An arginine on a target loop is the landmark of this site, with the turn between two binder strands docked against its backbone. The target is phosphoribosylglycinamide formyltransferase from Burkholderia, an enzyme of purine biosynthesis, and the binder is a 79-residue minibinder. Every structure and binding outcome here was computed, not measured.

Target sequence: MKKIAFLFSGRGSLIGSVVEGIGRSSVPAEIALVITNNKAFPAENGSLAGRFPVSRVLHSDFADRESFEAEISRQLDANDIDLIVLGGFRRIFSPAFVDKYGSRTINTHPSILPAFPGDGAQRRALEAGVKVTGATVHFINNEVDAGPIIDQGVVRIAPGMTEQALKEAIIKVEEVIIADAVTNILEDRIAVRDGIVRVVQ

Starting binder, the first baseline: MDFDDGYEYVDRHEDIITFYLKDGRHVSLDPLEYREILAAMGGSPRAIFEVVKRAFEDGLDDFQVHRLLTDIVREFEAQ

In silico complex, binder last:
């Protein structure tokens, strides 16, 4: 039984994509741990709390980043987590955390990396006038938005498209590529060599 | 909301509020944190932004800036 952790800061809506990825896989897996740093949880995410045992790990309870990350690490290790999915987790992990977990942690970014790394990617894409953007799912490393790319999905920017409409379109693409990535990882179809991901049969 | 050297962005889908400097440095808050900080800062998003901006200019990282904001709430509530 493969064990997955899902980490989020917002509403955690991408957890459904992880569930879908598990459901498609021939390899047995479960979401064994859900962590949020959202102080408003569960009042904001009641349906999620009813389906999963959600652990709140709030930065305000810790003196520094190291002690905050140590508690996350403790829970990950206690649950024998095989895959960590960052579903809108709004914290940058330290090099120590990335060294320990990075090769089994995936994140999504709302651009076609390497274009528009970092924050405000959707707004910056619109301001730059690009006609095509999208989303990227990738392993994390010690560089922001620079780890090995697992998959990407495309969104064409229509004339007059608002930032809100673009975000909604990108979220739909993220849902697909996260589900596919989870399935491929569970079925041991992902190989990384020289920073390049290959999906193998 | 736009400011001189940054902006406040409300992500309605993820229910997160982020304060950005023009150079990309930022801090993100959940709705409860935001309401508490806003109340402690007199209902002014600009006042929050000015604290965030000054803290980053003083060399704090995003974790320290977030902690500073929640410390302000703790001090406000203790009075």
């Amino acid at each position: 039984m493969k064990k997955i952790a899902f980490l989020f800061s917002g509403r955690g809506s991408l957890i459904g994509s992880v569930v879908e990825g598990i459901g498609r896989s021939s390899v047995p897996a479960e979401i064994a741990l859900v962590i949020t740093n959202n102080k408003a949880f569960p009042a904001e995410n009641g349906s999620l709390a009813g389906r999963f045992p959600v652990s709140r790990v709030l930065h305000s309870d810790f003196a520094d980043r190291e002690s905050f990350e140590a508690e996350i690490s403790r829970q990950l290790d206690a649950n024998d987590i095989d895959l960590i999915v960052l579903g809108g987790f709004r914290r940058i992990f330290s090099p120590a955390f990335v060294d320990k977990y990075g090769s089994r942690t995936i994140n999504t970014h709302p651009s076609i990396l390497p274009a528009f790394p970092g924050d405000g990617a959707q707004r910056r894409a619109l301001e730059a006038g690009v006609k095509v953007t999208g989303a990227t799912v990738h392993f994390i490393n010690n560089e922001v938005d620079a780890g090995p790319i697992i998959d990407q999905g495309v969104v064409r920017i229509a004339p007059g498209m608002t930032e809100q409409a673009l975000k909604e379109a990108i979220i739909k693409v993220e849902e697909v590529i996260i589900a596919d990535a989870v399935t491929n990882i569970l079925e041991d179809r992902i190989a990384v060599r020289d920073g390049i991901v290959r999906v193998v049969q | 909301m736009d400011f001189d050297d940054g902006y406040e962005y409300v992500d309605r889908h993820e229910d997160i509020i982020t304060f950005y400097l023009k150079d990309g440095r930022h801090v993100s808050l959940d709705p409860l944190e935001y309401r508490e900080i806003l109340a402690a800062m007199g209902g002014s998003p600009r006042a929050i932004f000015e604290v965030v901006k000054r803290a980053f200019e003083d060399g704090l990282d995003d974790f320290q800036v977030h902690r500073l904001l929640t410390d302000i709430v703790r001090e406000f509530e203790a009075q």

## Mutant 1: positions 9 and 70

Changing binder Tyr9 to Ser and Thr70 to Val lowered predicted affinity. Tyr9, on the second strand, had packed against target Lys167 and hydrogen-bonded to it, while Thr70, on the third helix, only grazed target His59 and Ser60. The mutant could not be placed reliably. Serine may have been too short to reach the lysine, but neither change was tested alone.

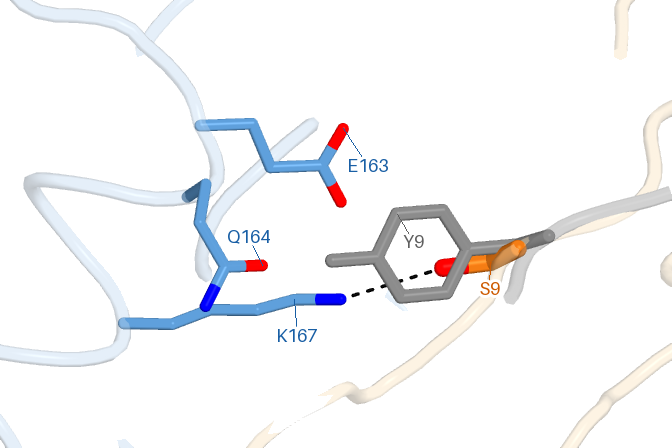
Binder Tyr9 to Ser near target Glu163, Gln164 and Lys167, with the old side chain gray, the new one orange and target residues blue. Throughout, dashed lines are the polar contacts of just the one model drawn; some don't hold up in repeat predictions, and the text doesn't count them.

## Mutant 2: positions 13, 61 and 70

His13 to Ile, Asp61 to Trp and Thr70 to Gln were together disfavored by the calculation. Binder His13 had hydrogen-bonded to target Ser13 and rested on Ile171, and binder Asp61, in a loop, had formed a salt bridge with target Arg65. No dependable pose emerged, but isoleucine and tryptophan cannot reproduce that hydrogen bond and salt bridge.

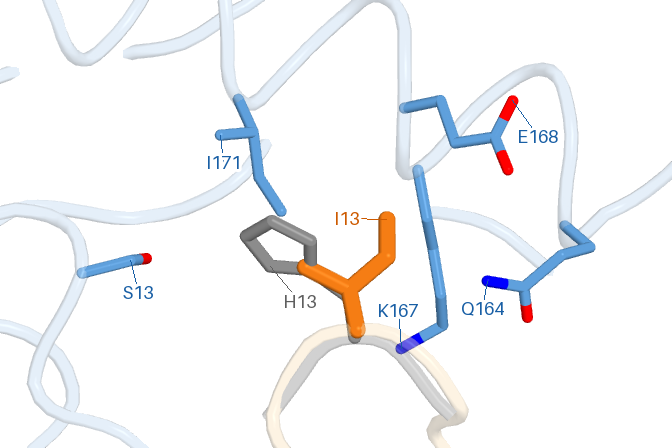
Binder His13 to Ile, with target Ser13, Lys167 and Ile171.

## Mutant 3: position 14

Glu14 to Lys was predicted to impair binding. This loop glutamate had hydrogen-bonded to the backbone of target Arg11, the landmark arginine. The lysine's placement was uncertain, though repulsion from target Arg11 and Arg90 is a plausible cause.

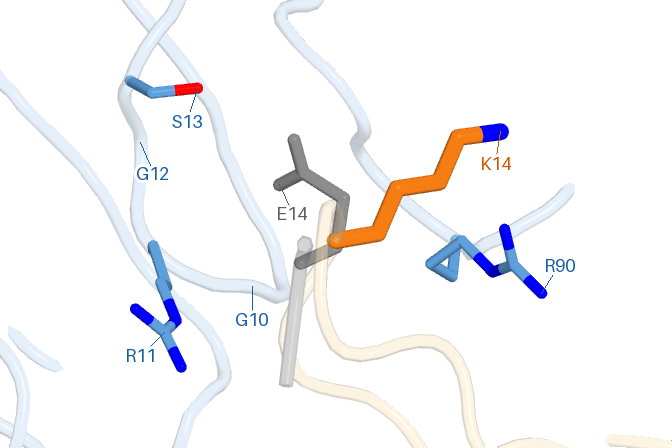
Binder Glu14 to Lys, overlaid on the baseline pose, with target Arg11, Ser13 and Arg90.

## Mutant 4: positions 15, 24 and 74

The mutant combining Asp15 to Phe, Gly24 to Gln and Arg74 to Lys underperformed in silico. Binder Asp15 had lain against target Arg11, whereas the other two only brushed target Asp119 and Ser60, respectively. Losing an acid beside the arginine may have mattered, but there was no trustworthy pose to check.

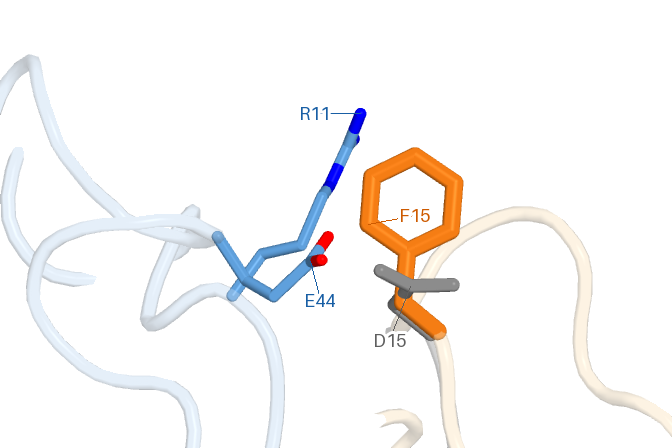
Binder Asp15 to Phe, with target Arg11 and Glu44.

## Mutant 5: position 63

Phe63 to Arg was predicted to be damaging. From the third helix, the ring had nestled among target His59, Asp64, Arg65, Phe68 and Arg91. The new complex was poorly defined. Arginine probably gave up aromatic packing while bringing positive charge close to two target arginines.

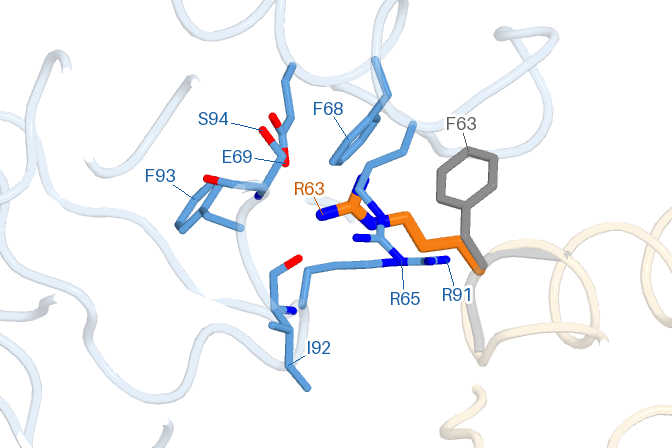
Binder Phe63 to Arg, overlaid on the baseline pose, with target Arg65, Phe68 and Arg91.

## Mutant 6: positions 15 and 61

With Asp15 to Lys and Asp61 to Glu, predicted affinity was lower. Binder Asp15 had sat near the like charge of target Glu44, which lysine might suit, but it had also touched target Arg11. Glutamate at 61 kept the charge needed to pair with target Arg65. That makes the lysine the likelier culprit, although no reliable pose confirmed it.

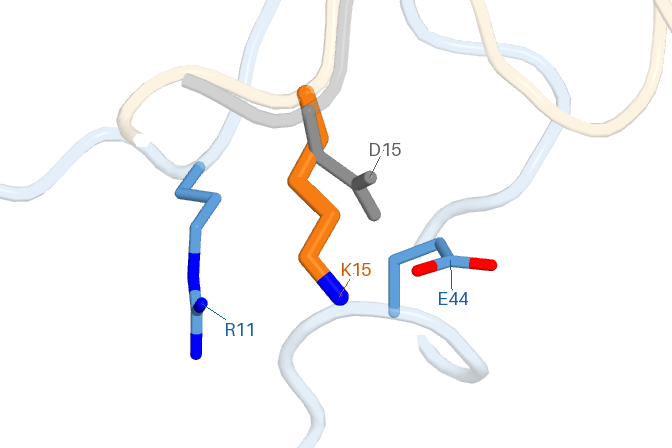
Binder Asp15 to Lys, with target Arg11 and Glu44.

## Mutant 7: positions 7, 15 and 67

Tyr7 to Gln, Asp15 to Lys and Arg67 to Val were jointly predicted to impair binding. Besides reversing the loop charge again, they removed a ring that had leaned on target Arg123 and a side chain that had hydrogen-bonded to the backbone of target Phe62. The new contacts were unresolved, and any of these changes could have contributed.

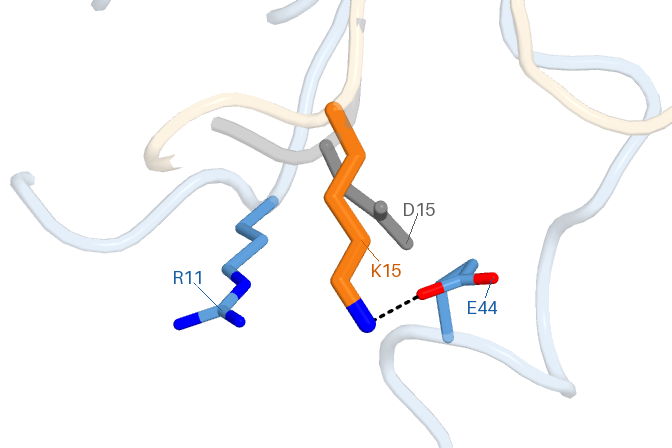
The binder's Asp15 to Lys change in this mutant, beside target Arg11 and Glu44.

## Mutant 8: positions 30 and 61

Asp30 to Asn with Asp61 to Ser was disfavored by the calculation, so the starting design remained the baseline. Binder Asp30, on the fourth strand, had sat against target Asn38 and Lys39, and binder Asp61 had paired with target Arg65. The mutant's position was uncertain, but removing two acids plausibly weakened attraction to this basic surface.

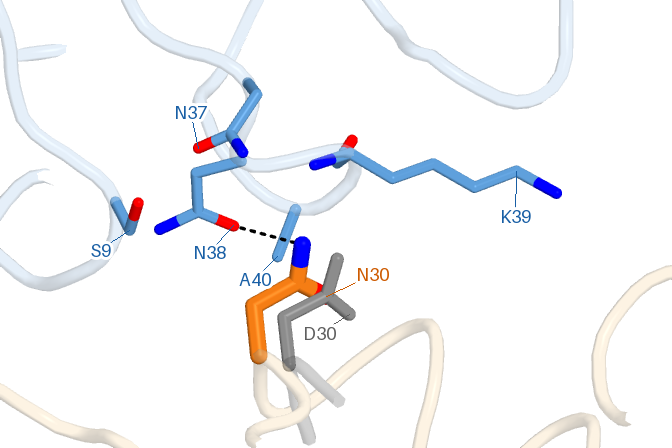
Binder Asp30 to Asn, with target Asn38, Lys39 and Ala40.

## Mutant 9: position 26

His26 to Ser was predicted to improve binding and entered the baseline. On the fourth strand, serine kept both the hydrogen bond and the packing that histidine had made with target Asp119, while binder Tyr20 gained contact with target Gly120. A small hydroxyl suits a carboxylate partner and may have let the sheet settle more closely against this loop.

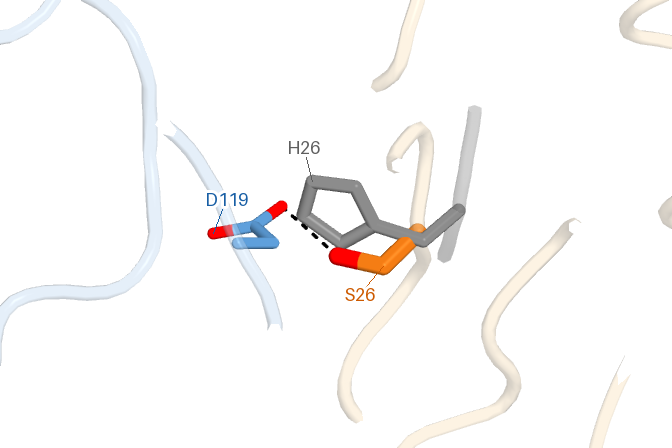
Binder His26 to Ser, with target Asp119.

## Mutant 10: positions 20, 28 and 63

After Tyr20 to Met, Ser28 to Tyr and Phe63 to Asn, predicted affinity was far lower. Binder Tyr20 had covered target Asp119 and Gly120, binder Ser28 had hydrogen-bonded to target Arg90, and binder Phe63 had occupied the patch around target Phe68. No convincing pose remained. Losing the phenylalanine ring would fit mutant 5, but crowding by the new tyrosine could also explain the drop.

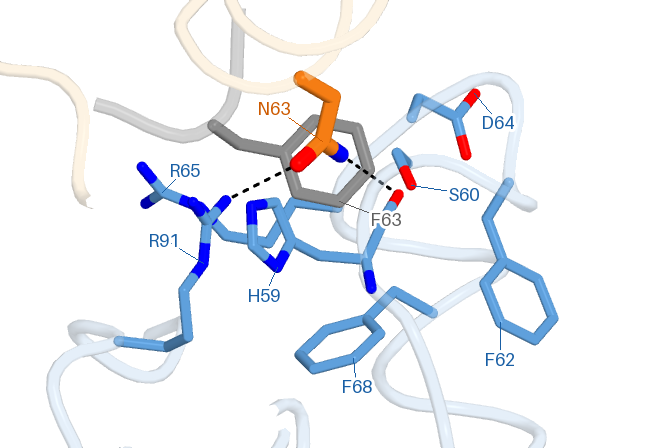
Binder Phe63 to Asn, with target His59, Arg65, Phe68 and Arg91.

## Mutant 11: positions 12 and 20

Arg12 to Val plus Tyr20 to Ile outperformed the baseline in silico, and both were kept. Binder Arg12 had only skimmed target Arg11 and Gln164, whereas Val12 made a backbone hydrogen bond with target Lys167. On the third strand, Ile20 still touched target Asp119 but no longer Gly120. Both new residues are beta-branched and suit strands, and shedding a positive charge may also have helped, though their effects were not separated.

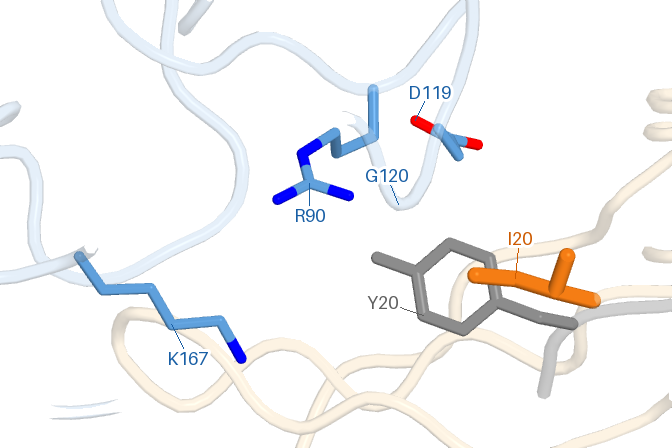
Binder Tyr20 to Ile, with target Arg90, Asp119, Gly120 and Lys167.

## Mutant 12: positions 2 and 48

Asp2 to Ile and Ile48 to Thr were predicted to be tolerated, with no clear gain, and were not kept. Binder position 2 traded a salt bridge with target Arg123 for packing against it, and position 48, in the second helix, had no lasting target contact either way. New contacts from binder His66 and Thr70 to target His59 and Ser60 may have helped offset the lost bridge.

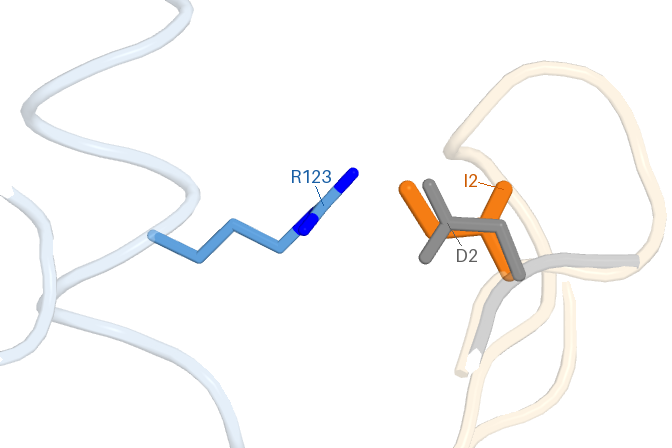
Binder Asp2 to Ile, with target Arg123.

## Mutant 13: position 26

Ser26 to His, restoring the original residue, was strongly disfavored by the calculation. Histidine still hydrogen-bonded to target Asp119 and packed against it, but binder Thr18 lost its contact with that aspartate. Together with mutant 9, this suggests that the bulkier ring hindered its neighbors' approach, although the contacts hardly explain the size of the drop.

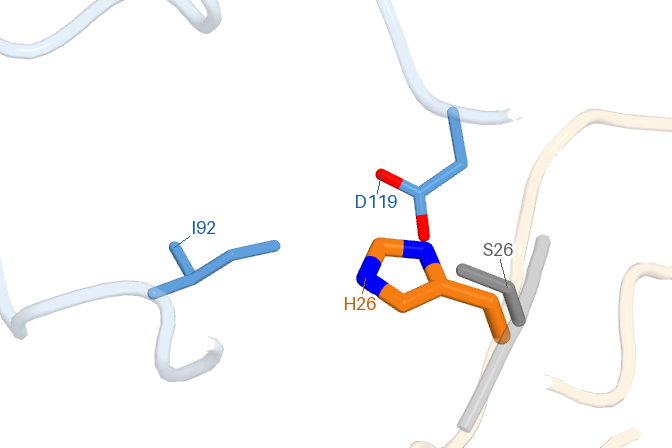
Binder Ser26 to His, with target Ile92 and Asp119.

## Mutant 14: position 66

His66 to Ala left predicted affinity about the same, and the baseline stood. The histidine, on the third helix, had hydrogen-bonded to and packed against target His59 and Arg91, which alanine scarcely reached. Binder Asp62 also lost a salt bridge to target Arg91, and binder Thr70 a hydrogen bond to target His59. In apparent compensation, binder Ser28, Glu33 and Arg67 gained hydrogen bonds to target Arg91, His59 and Ser60, respectively.

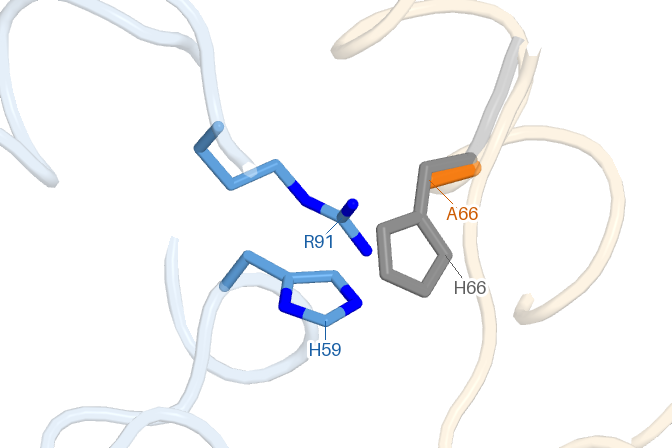
Binder His66 to Ala, with target His59 and Arg91.

## Mutant 15: positions 31, 58 and 66

Pro31 to Glu, Asp58 to Ser and His66 to Ala were together predicted to be advantageous, and all were kept. Contacts around target His59 and Arg91 shifted much as in mutant 14, and binder Glu36 gained packing against target Lys39. Positions 31 and 58, in the first and second helices, made no persistent target contact before or after. Since Ala66 alone was neutral, one or both probably helped indirectly, perhaps in concert with it.

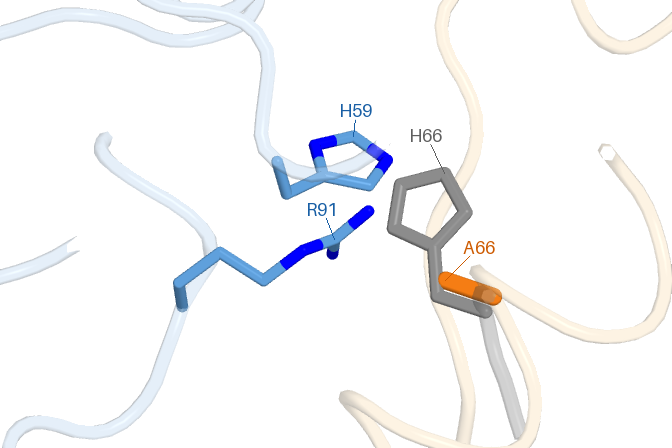
The binder's His66 to Ala change in this mutant, beside target His59 and Arg91.

## The best design and what the target wants

Mutant 15 was the best design, with far higher predicted affinity than the start. It carried Arg12 to Val, Tyr20 to Ile, His26 to Ser, Pro31 to Glu, Asp58 to Ser and His66 to Ala.

Final sequence: MDFDDGYEYVDVHEDIITFILKDGRSVSLDELEYREILAAMGGSPRAIFEVVKRAFESGLDDFQVARLLTDIVREFEAQ

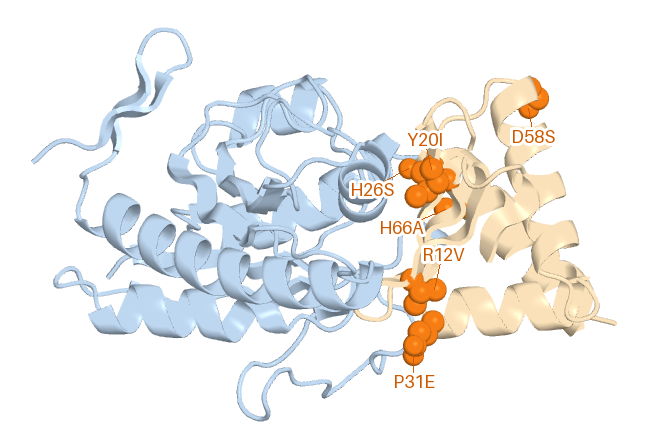
The final complex, with the target pale blue, the binder pale orange and side chains that differ from the start as orange spheres.

The predictions favor acids facing this largely basic site. In the final model, binder Glu14 and Asp15 paired with target Arg11, binder Asp61 and Asp62 with target Arg65, binder Glu36 with target Lys39, and binder Asp11 with target Lys167. They also favor keeping the aromatic ring of binder Phe63 against target His59, Arg65 and Phe68.

On the binder's sheet, the calculations prefer compact side chains: a small hydrogen-bond donor at 26 for target Asp119, and Val12 and Ile20 as a pair, with Ser28 left in place for target Arg90. Binder positions 2 and 66 appeared more forgiving. The predictions argue against histidine at 26, lysine at 14 and arginine at 63. Less certainly, because those changes came in groups, they also argue against removing the acids at 15, 30 and 61.